# Designing a minibinder for Gp225

This site on Gp225 mixes oily side chains with charged ones and exposed backbone. A binder must fit the nonpolar surface while compensating polar groups for the water it displaces. All structures and binding outcomes here are computed predictions, not assay results.

Target sequence: MPTRSSIENSNSRLLISEILRKVSNAKTKKEKVDLLRKYNSTALRQLLIINFDDSIVSMLPEGDVPYTPNDAPVGTDHTRLEQEYRGLYRFFKGGQDTLPNMKRESMFVQLLEGLSAEEAELLCLCKDGKLSDKYKRITKTVVSEAFPSIEWGGRS

Starting 64-residue binder: SEAEEYAERARAMTDEELADAIGEHWFEMRGALKKGKPLPPEQLQLAKELVRRFGKNTELARQL

The predicted pose of the binder on its target:
């Protein structure tokens, strides 16, 4: 008989961008909170902290990042934020401030080019606090309700 | 002791291994420390080793 663990494993394979699309498309705040909790992961929470915490200061140049999007079909020859999130702290003030700026920029470009095009775009949006430009009606209030353990501020 | 074991493991890590372990917890660790919340023992020893290697004069060092 099929088990609930095979269904849960399928759900855990969604890209963060696919999760946030589901959250954005949900009609009510309650549905958005429930979806965030359902798909909770460290990578998801880090992206939301990066986007919504006003105390986070990027060590990367402002604006568009020149990179070549990975055009591999989703689920094939790309990495995922779920696999790469442990390196994100290096791009923000207080993380690895002694890293030369040119190396930090190269590392960020390499990360973007390895991710699926959707997750690379998502990371670029979050870096600049612009998640809502593509993922409408996902707010700090919704995130705070979904993840009350997140402490805002003090990250710079 | 448990704290000594965690400290020994952190000291034995390469810079890359330590960075990965820190990167797992960084954003939430920083928020918790700002609010004065205690860190779990393993996270505390990872943070102390990071400060020892790289960051004695950082905000993280001051919070520990």
């Amino acid at each position: 008989m099929p088990t609930r663990s095979s269904i849960e494993n399928s759900n855990s394979r969604l890209l963060i961008s696919e999760i946030l699309r589901k959250v954005s498309n949900a009609k009510t705040k309650k549905e958005k909170v429930d979806l965030l909790r359902k798909y909770n992961s460290t990578a998801l929470r880090q992206l939301l902290i990066i986007n919504f915490d006003d105390s986070i200061v990027s060590m990367l140049p402002e604006g568009d990042v020149p990179y070549t999007p990975n055009d591999a079909p989703v689920g094939t020859d790309h990495t995922r934020l779920e696999q790469e999130y442990r390196g994100l702290y290096r791009f923000f003030k207080g993380g690895q401030d002694t890293l030369p700026n040119m190396k930090r920029e190269s590392m960020f470009v390499q990360l973007l080019e390895g991710l699926s095009a959707e997750e690379a775009e998502l990371l670029c949006l979050c870096k600049d606090g612009k998640l809502s430009d593509k993922y409408k009606r996902i707010t700090k209030t919704v995130v705070s309700e979904a993840f009350p353990s997140i402490e805002w501020g003090g990250r710079s | 002791s448990e704290a000594e074991e965690y400290a020994e493991r952190a000291r034995a890590m390469t810079d890359e291994e330590l960075a990965d372990a820190i990167g797992e917890h960084w954003f939430e660790m920083r928020g918790a420390l700002k609010k004065g919340k205690p860190l779990p023992p393993e996270q505390l020893q990872l943070a102390k080793e990071l400060v020892r290697r790289f960051g004695k004069n950082t905000e993280l060092a001051r919070q520990l």

Each round changes the running best, initially the starting binder, and only improvements carry forward.

## Round 1

Does changing alanine 19 to aspartate and phenylalanine 27 to glutamate, both in helix 2, tighten predicted binding?

Result: No, predicted binding is far weaker. The binder's Ala19 only grazes the target, but Phe27 nestles among target Gln46, Ile49, Ile50, Ile56, Leu88, Tyr89 and Phe92. This largely oily pocket probably disfavors charge, though the variant cannot be placed reliably.

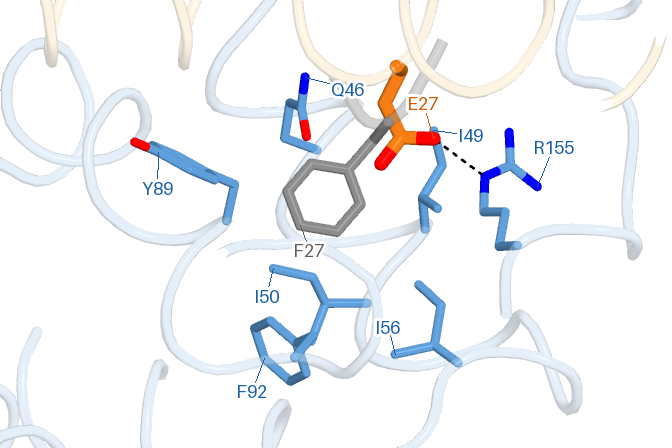
Phenylalanine 27 to glutamate, old side chain gray and new orange, with target residues including Ile49 and Phe92 in blue. Throughout, dashed lines are the polar contacts of just the one model drawn; a bond that most other predictions lack is treated as absent in the text.

## Round 2

Is predicted binding preserved with alanine 19 to aspartate and arginine 30 to tryptophan?

Result: Yes, essentially preserved in the model. Asp19 gains a salt bridge to target Arg90 and hydrogen bonds to target Tyr89 and Gln96. Trp30 hydrogen-bonds to the target backbone at Arg155, whereas Arg30 uses Gly154. New contacts need not bring a net gain.

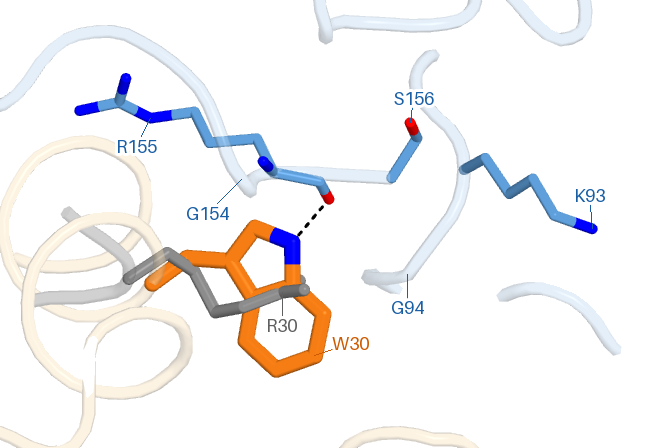
Arginine 30 to tryptophan, beside target Gly94, Gly154 and Arg155.

## Round 3

Do phenylalanine 27 to glutamate and lysine 34 to arginine improve predicted affinity?

Result: No, predicted affinity is far poorer. Lys34 lies against target Gly153 and Gly154, but the variant has no dependable placement for comparison. Suspicion again falls on Glu27.

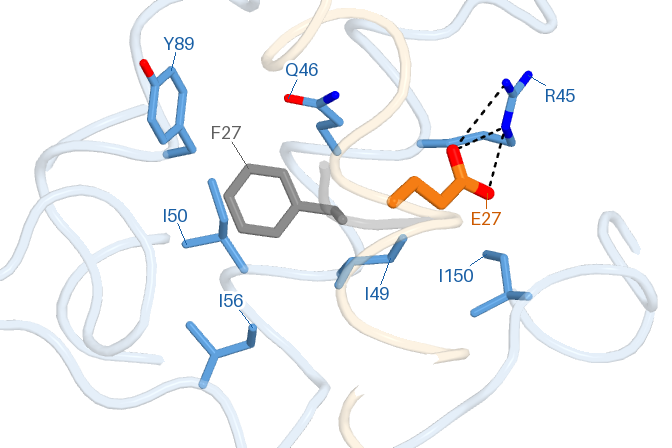
Phenylalanine 27 to glutamate, near target Ile49, Ile50 and Ile56.

## Round 4

Does glutamate 28 to serine make the modelled binder hold more tightly?

Result: No, it is predicted to bind less tightly. Glu28, in helix 2, forms a salt bridge with target Arg45. Short, neutral serine merely brushes target Arg155, so the lost charge pairing is the likely cost.

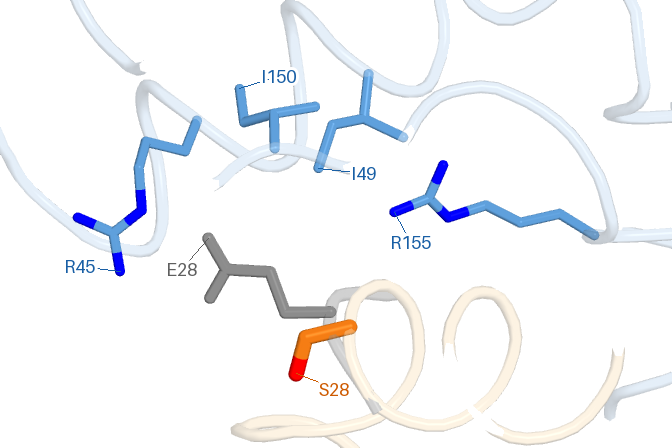
Glutamate 28 to serine, with target Arg45 and Arg155.

## Round 5

Does predicted binding survive tryptophan 26 to tyrosine and glycine 31 to arginine?

Result: No, predicted binding is reduced. Tyr26 keeps tryptophan's contact with target Tyr89 and adds hydrogen bonds to the target backbone. Where Gly31 makes little contact, Arg31 reaches target Ile49 and pairs with target Asp53. However, the binder's Arg30 and Lys35 lose contacts, suggesting that the bulky arginine disturbs its neighbors.

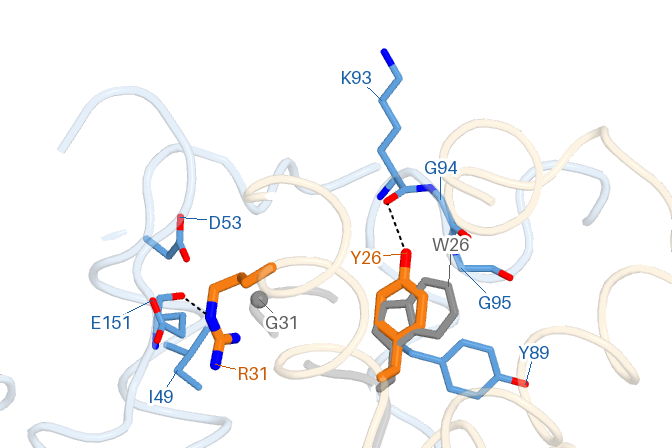
Tryptophan 26 to tyrosine and glycine 31 to arginine, with target Asp53, Tyr89 and Glu151.

## Round 6

Do tryptophan 26 to tyrosine and lysine 34 to histidine give better computed affinity?

Result: Yes, computed affinity is better, and both changes carry forward. Tyr26 retains target Tyr89 and His34 retains target Gly153, though each sheds some glycine contact. Elsewhere, binder His25 meets target Thr42, and binder Glu28 hydrogen-bonds to target Gln46. Helix 2 may sit better, but neither change earns the credit alone.

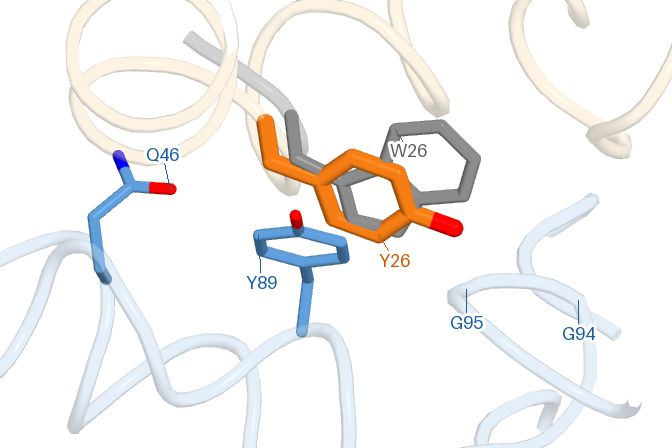
Tryptophan 26 to tyrosine, beside target Tyr89, Gly94 and Gly95.

## Round 7

Is tighter binding predicted with threonine 14 to serine, phenylalanine 54 to tyrosine and glutamate 59 to arginine?

Result: Yes, predicted binding is tighter, and all three are kept. Loop position 14 has no lasting target contact either way. Tyr54 in helix 3 newly meets target Gln96, while Arg59 in helix 4 gives up glutamate's backbone hydrogen bond with target Gly94. Their contributions cannot be separated.

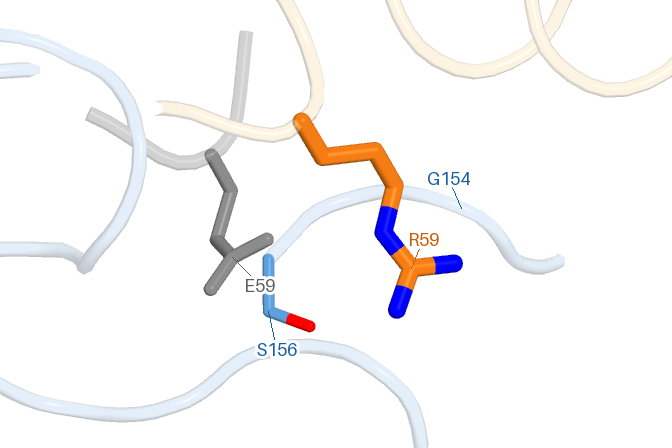
Glutamate 59 to arginine near target Gly154 and Ser156, with the old binder overlaid on the new pose.

## Round 8

Is modelled binding preserved with glycine 23 to glutamate and phenylalanine 27 to glutamate?

Result: No, modelled binding is greatly reduced, and no trustworthy complex emerges. The binder's Gly23 backbone hydrogen-bonds to target Gln46, so a side chain there might add crowding to the cost of charging the pocket.

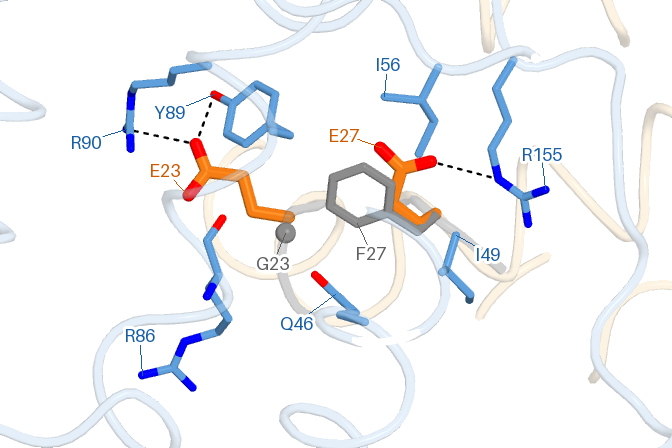
Glycine 23 and phenylalanine 27 each to glutamate, with target Gln46, Ile49 and Tyr89.

## Round 9

Does alanine 47 to leucine raise expected affinity?

Result: No, expected affinity is about equal. Neither side chain at this helix 3 position steadily engages the target, and contacts gained and lost elsewhere may cancel.

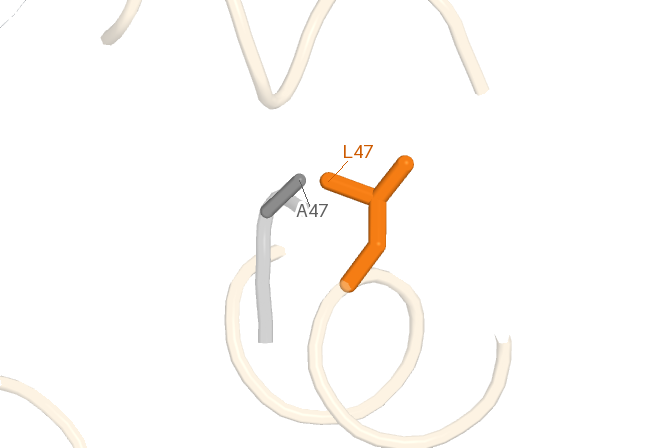
Alanine 47 to leucine, with no target residue close enough to draw.

## Round 10

Do phenylalanine 27 to leucine and arginine 59 to histidine tighten predicted binding?

Result: No, predicted binding is far looser. Leu27 still touches target Gln46, Ile49 and Ile50 but misses Ile56, Leu88, Tyr89 and Phe92. His59 engages target Gly154 and Ser156, which arginine only skims. An underfilled pocket is the likelier cause, suggesting that oiliness alone is insufficient.

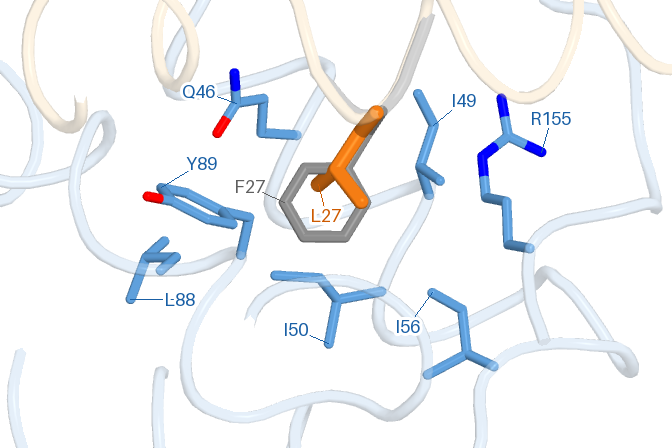
Phenylalanine 27 to leucine, among target Ile49, Ile56, Leu88 and Tyr89.

## Round 11

Is computed binding maintained with arginine 30 to glutamate?

Result: No, computed binding is reduced. Glu30 gains a salt bridge to target Arg155 but cannot donate arginine's hydrogen bond to the target's Gly154 backbone. Binder Glu24 also loses target Tyr85. These losses apparently outweigh the new charge pair.

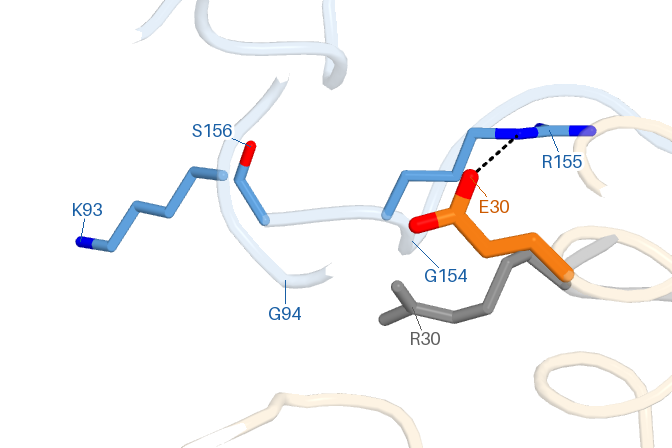
Arginine 30 to glutamate, beside target Gly154 and Arg155.

## Round 12

Do glutamate 28 to aspartate, lysine 35 to arginine and lysine 37 to isoleucine improve predicted affinity?

Result: No, predicted affinity is about equal. Asp28 keeps the salt bridge to target Arg45. Loop residue Ile37 loses lysine's bridge to target Glu151, but binder Arg35 supplies one, plausibly compensating.

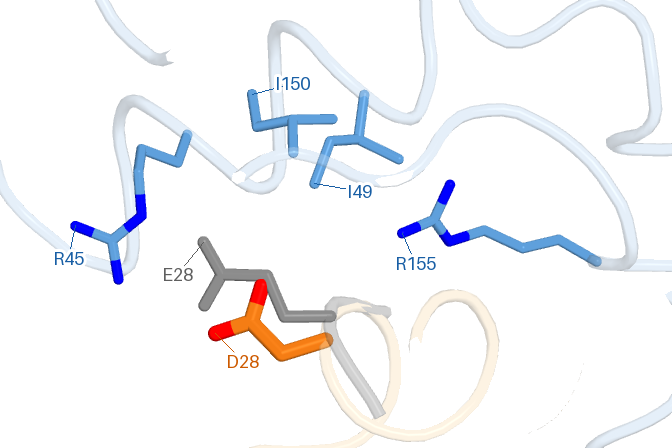
Glutamate 28 to aspartate, with target Arg45 and Ile49.

## Round 13

Does leucine 18 to phenylalanine make modelled binding tighter?

Result: Yes, modelled binding is tighter, and this becomes the running best. Neither residue makes lasting target contact, yet binder Glu24 gains a hydrogen bond to target Thr42, and binder Tyr26 settles against target Gly94. The larger ring may adjust helix 2 indirectly.

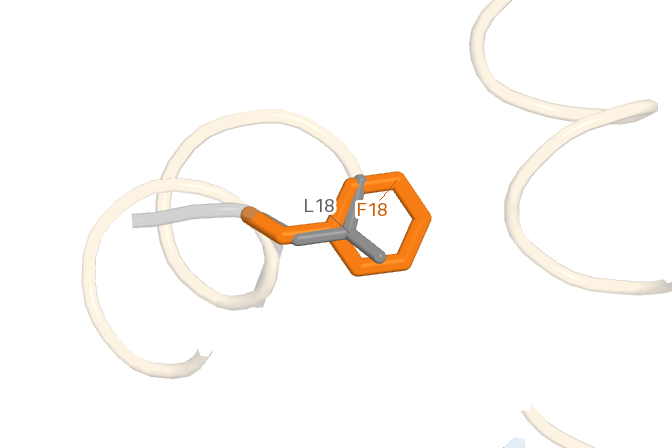
Leucine 18 to phenylalanine, with no target residue within drawing range.

## Round 14

Is predicted binding preserved with isoleucine 22 to methionine, phenylalanine 27 to aspartate and lysine 35 to arginine?

Result: No, predicted binding falls sharply. Beforehand, Ile22 rests on target Tyr89 and Lys35 on target Glu151; afterward, the binder's position is uncertain. A short acid replacing the pocket's ring is the likeliest cause.

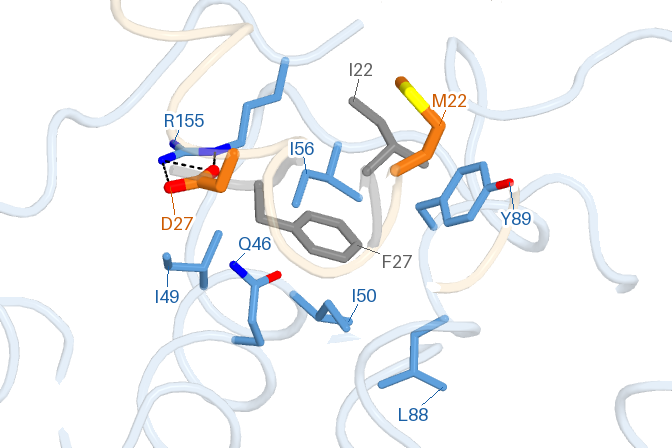
Isoleucine 22 to methionine and phenylalanine 27 to aspartate, near target Ile50, Leu88 and Tyr89.

## Round 15

Does phenylalanine 27 to glycine give better computed affinity?

Result: No, computed affinity is far poorer, with no convincing bound arrangement. This change isolates position 27 and adds no charge. Glycine presumably leaves the pocket empty and may also loosen the helix.

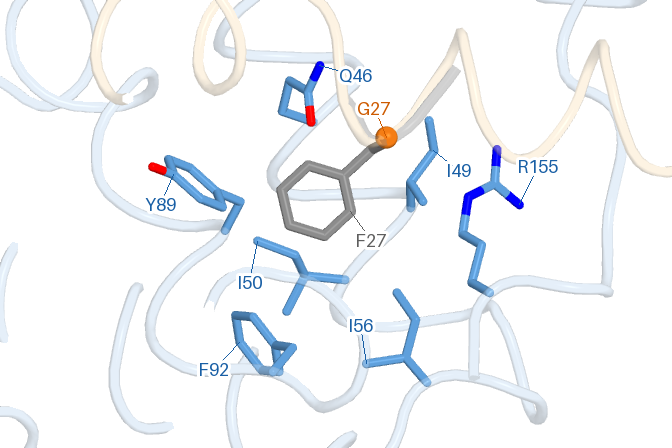
Phenylalanine 27 to glycine, among target Ile49, Tyr89 and Phe92.

## Round 16

Is tighter binding expected from tyrosine 26 to phenylalanine, phenylalanine 27 to aspartate and tyrosine 54 to lysine?

Result: No, far weaker binding is expected. The changes remove Tyr26's hydroxyl and the Tyr54 ring beside target Gln96. The new contacts cannot be established, but losing binder Phe27 could suffice as an explanation.

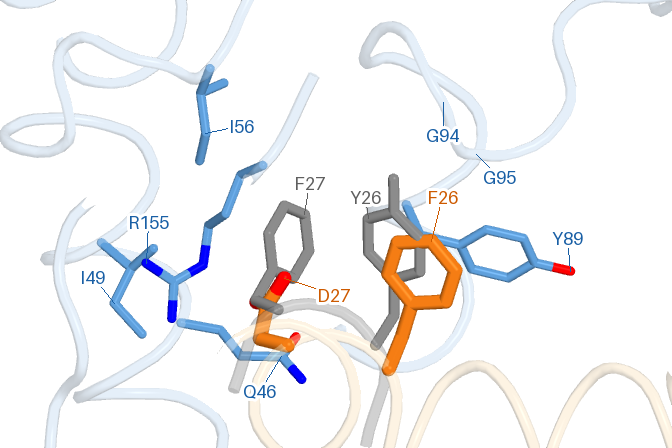
Tyrosine 26 to phenylalanine and phenylalanine 27 to aspartate, with target Ile49, Tyr89 and Gly94.

## Round 17

Does predicted binding hold with phenylalanine 27 to glutamate and histidine 34 to arginine?

Result: No, predicted binding drops steeply. His34 lies along target Gly153 and Gly154, but the variant is too uncertainly placed to show whether arginine does. Replacing Phe27 probably dominates again.

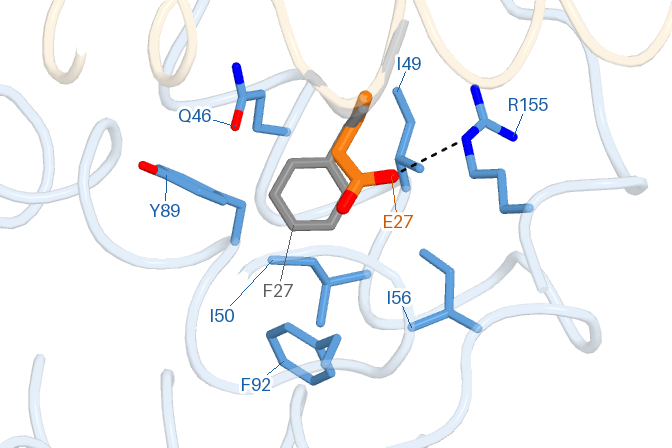
Phenylalanine 27 to glutamate, near target Ile56, Tyr89 and Phe92.

## Round 18

Does tyrosine 26 to lysine improve modelled affinity?

Result: No, modelled affinity is far poorer. Tyr26 lies against target Tyr89, Gly94 and Gly95, hydrogen-bonding to both glycine backbones. Lysine keeps the Tyr89 contact and Gly94 bond but loses Gly95, and binder Tyr54 loses target Gln96. A flat ring probably fits this surface better than a flexible, charged chain.

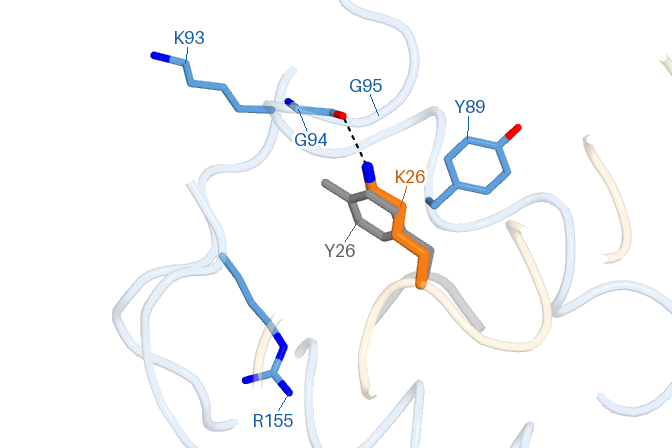
Tyrosine 26 to lysine, beside target Tyr89, Gly94 and Gly95.

## What the predictions favor

The best design comes from round 13 and is predicted to bind far better than the start. It carries Ser14, Phe18, Tyr26, His34, Tyr54 and Arg59.

Final sequence: SEAEEYAERARAMSDEEFADAIGEHYFEMRGALHKGKPLPPEQLQLAKELVRRYGKNTRLARQL

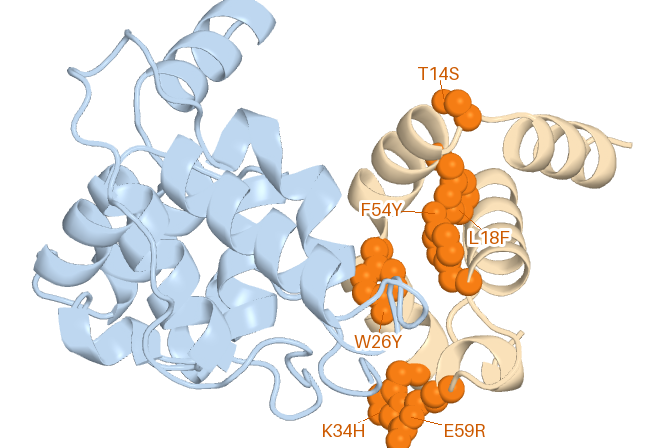
The final complex, target pale blue and binder pale orange, with side chains that differ from the start as orange spheres.

The predictions favor an interface carried by the binder's helix 2, with Phe27 filling the oily pocket and an aromatic residue at 26 against target Tyr89. Around them, they favor an acid at 28 facing target Arg45 and a hydrogen-bond donor at 30 for the target backbone. The best model also pairs binder Glu24 with target Arg86 and binder Lys37 with target Glu151, while Phe18 appears to help indirectly.

The predictions argue against shrinking or charging position 27, and against lysine at 26, serine at 28, glutamate at 30 and, less certainly, arginine at 31.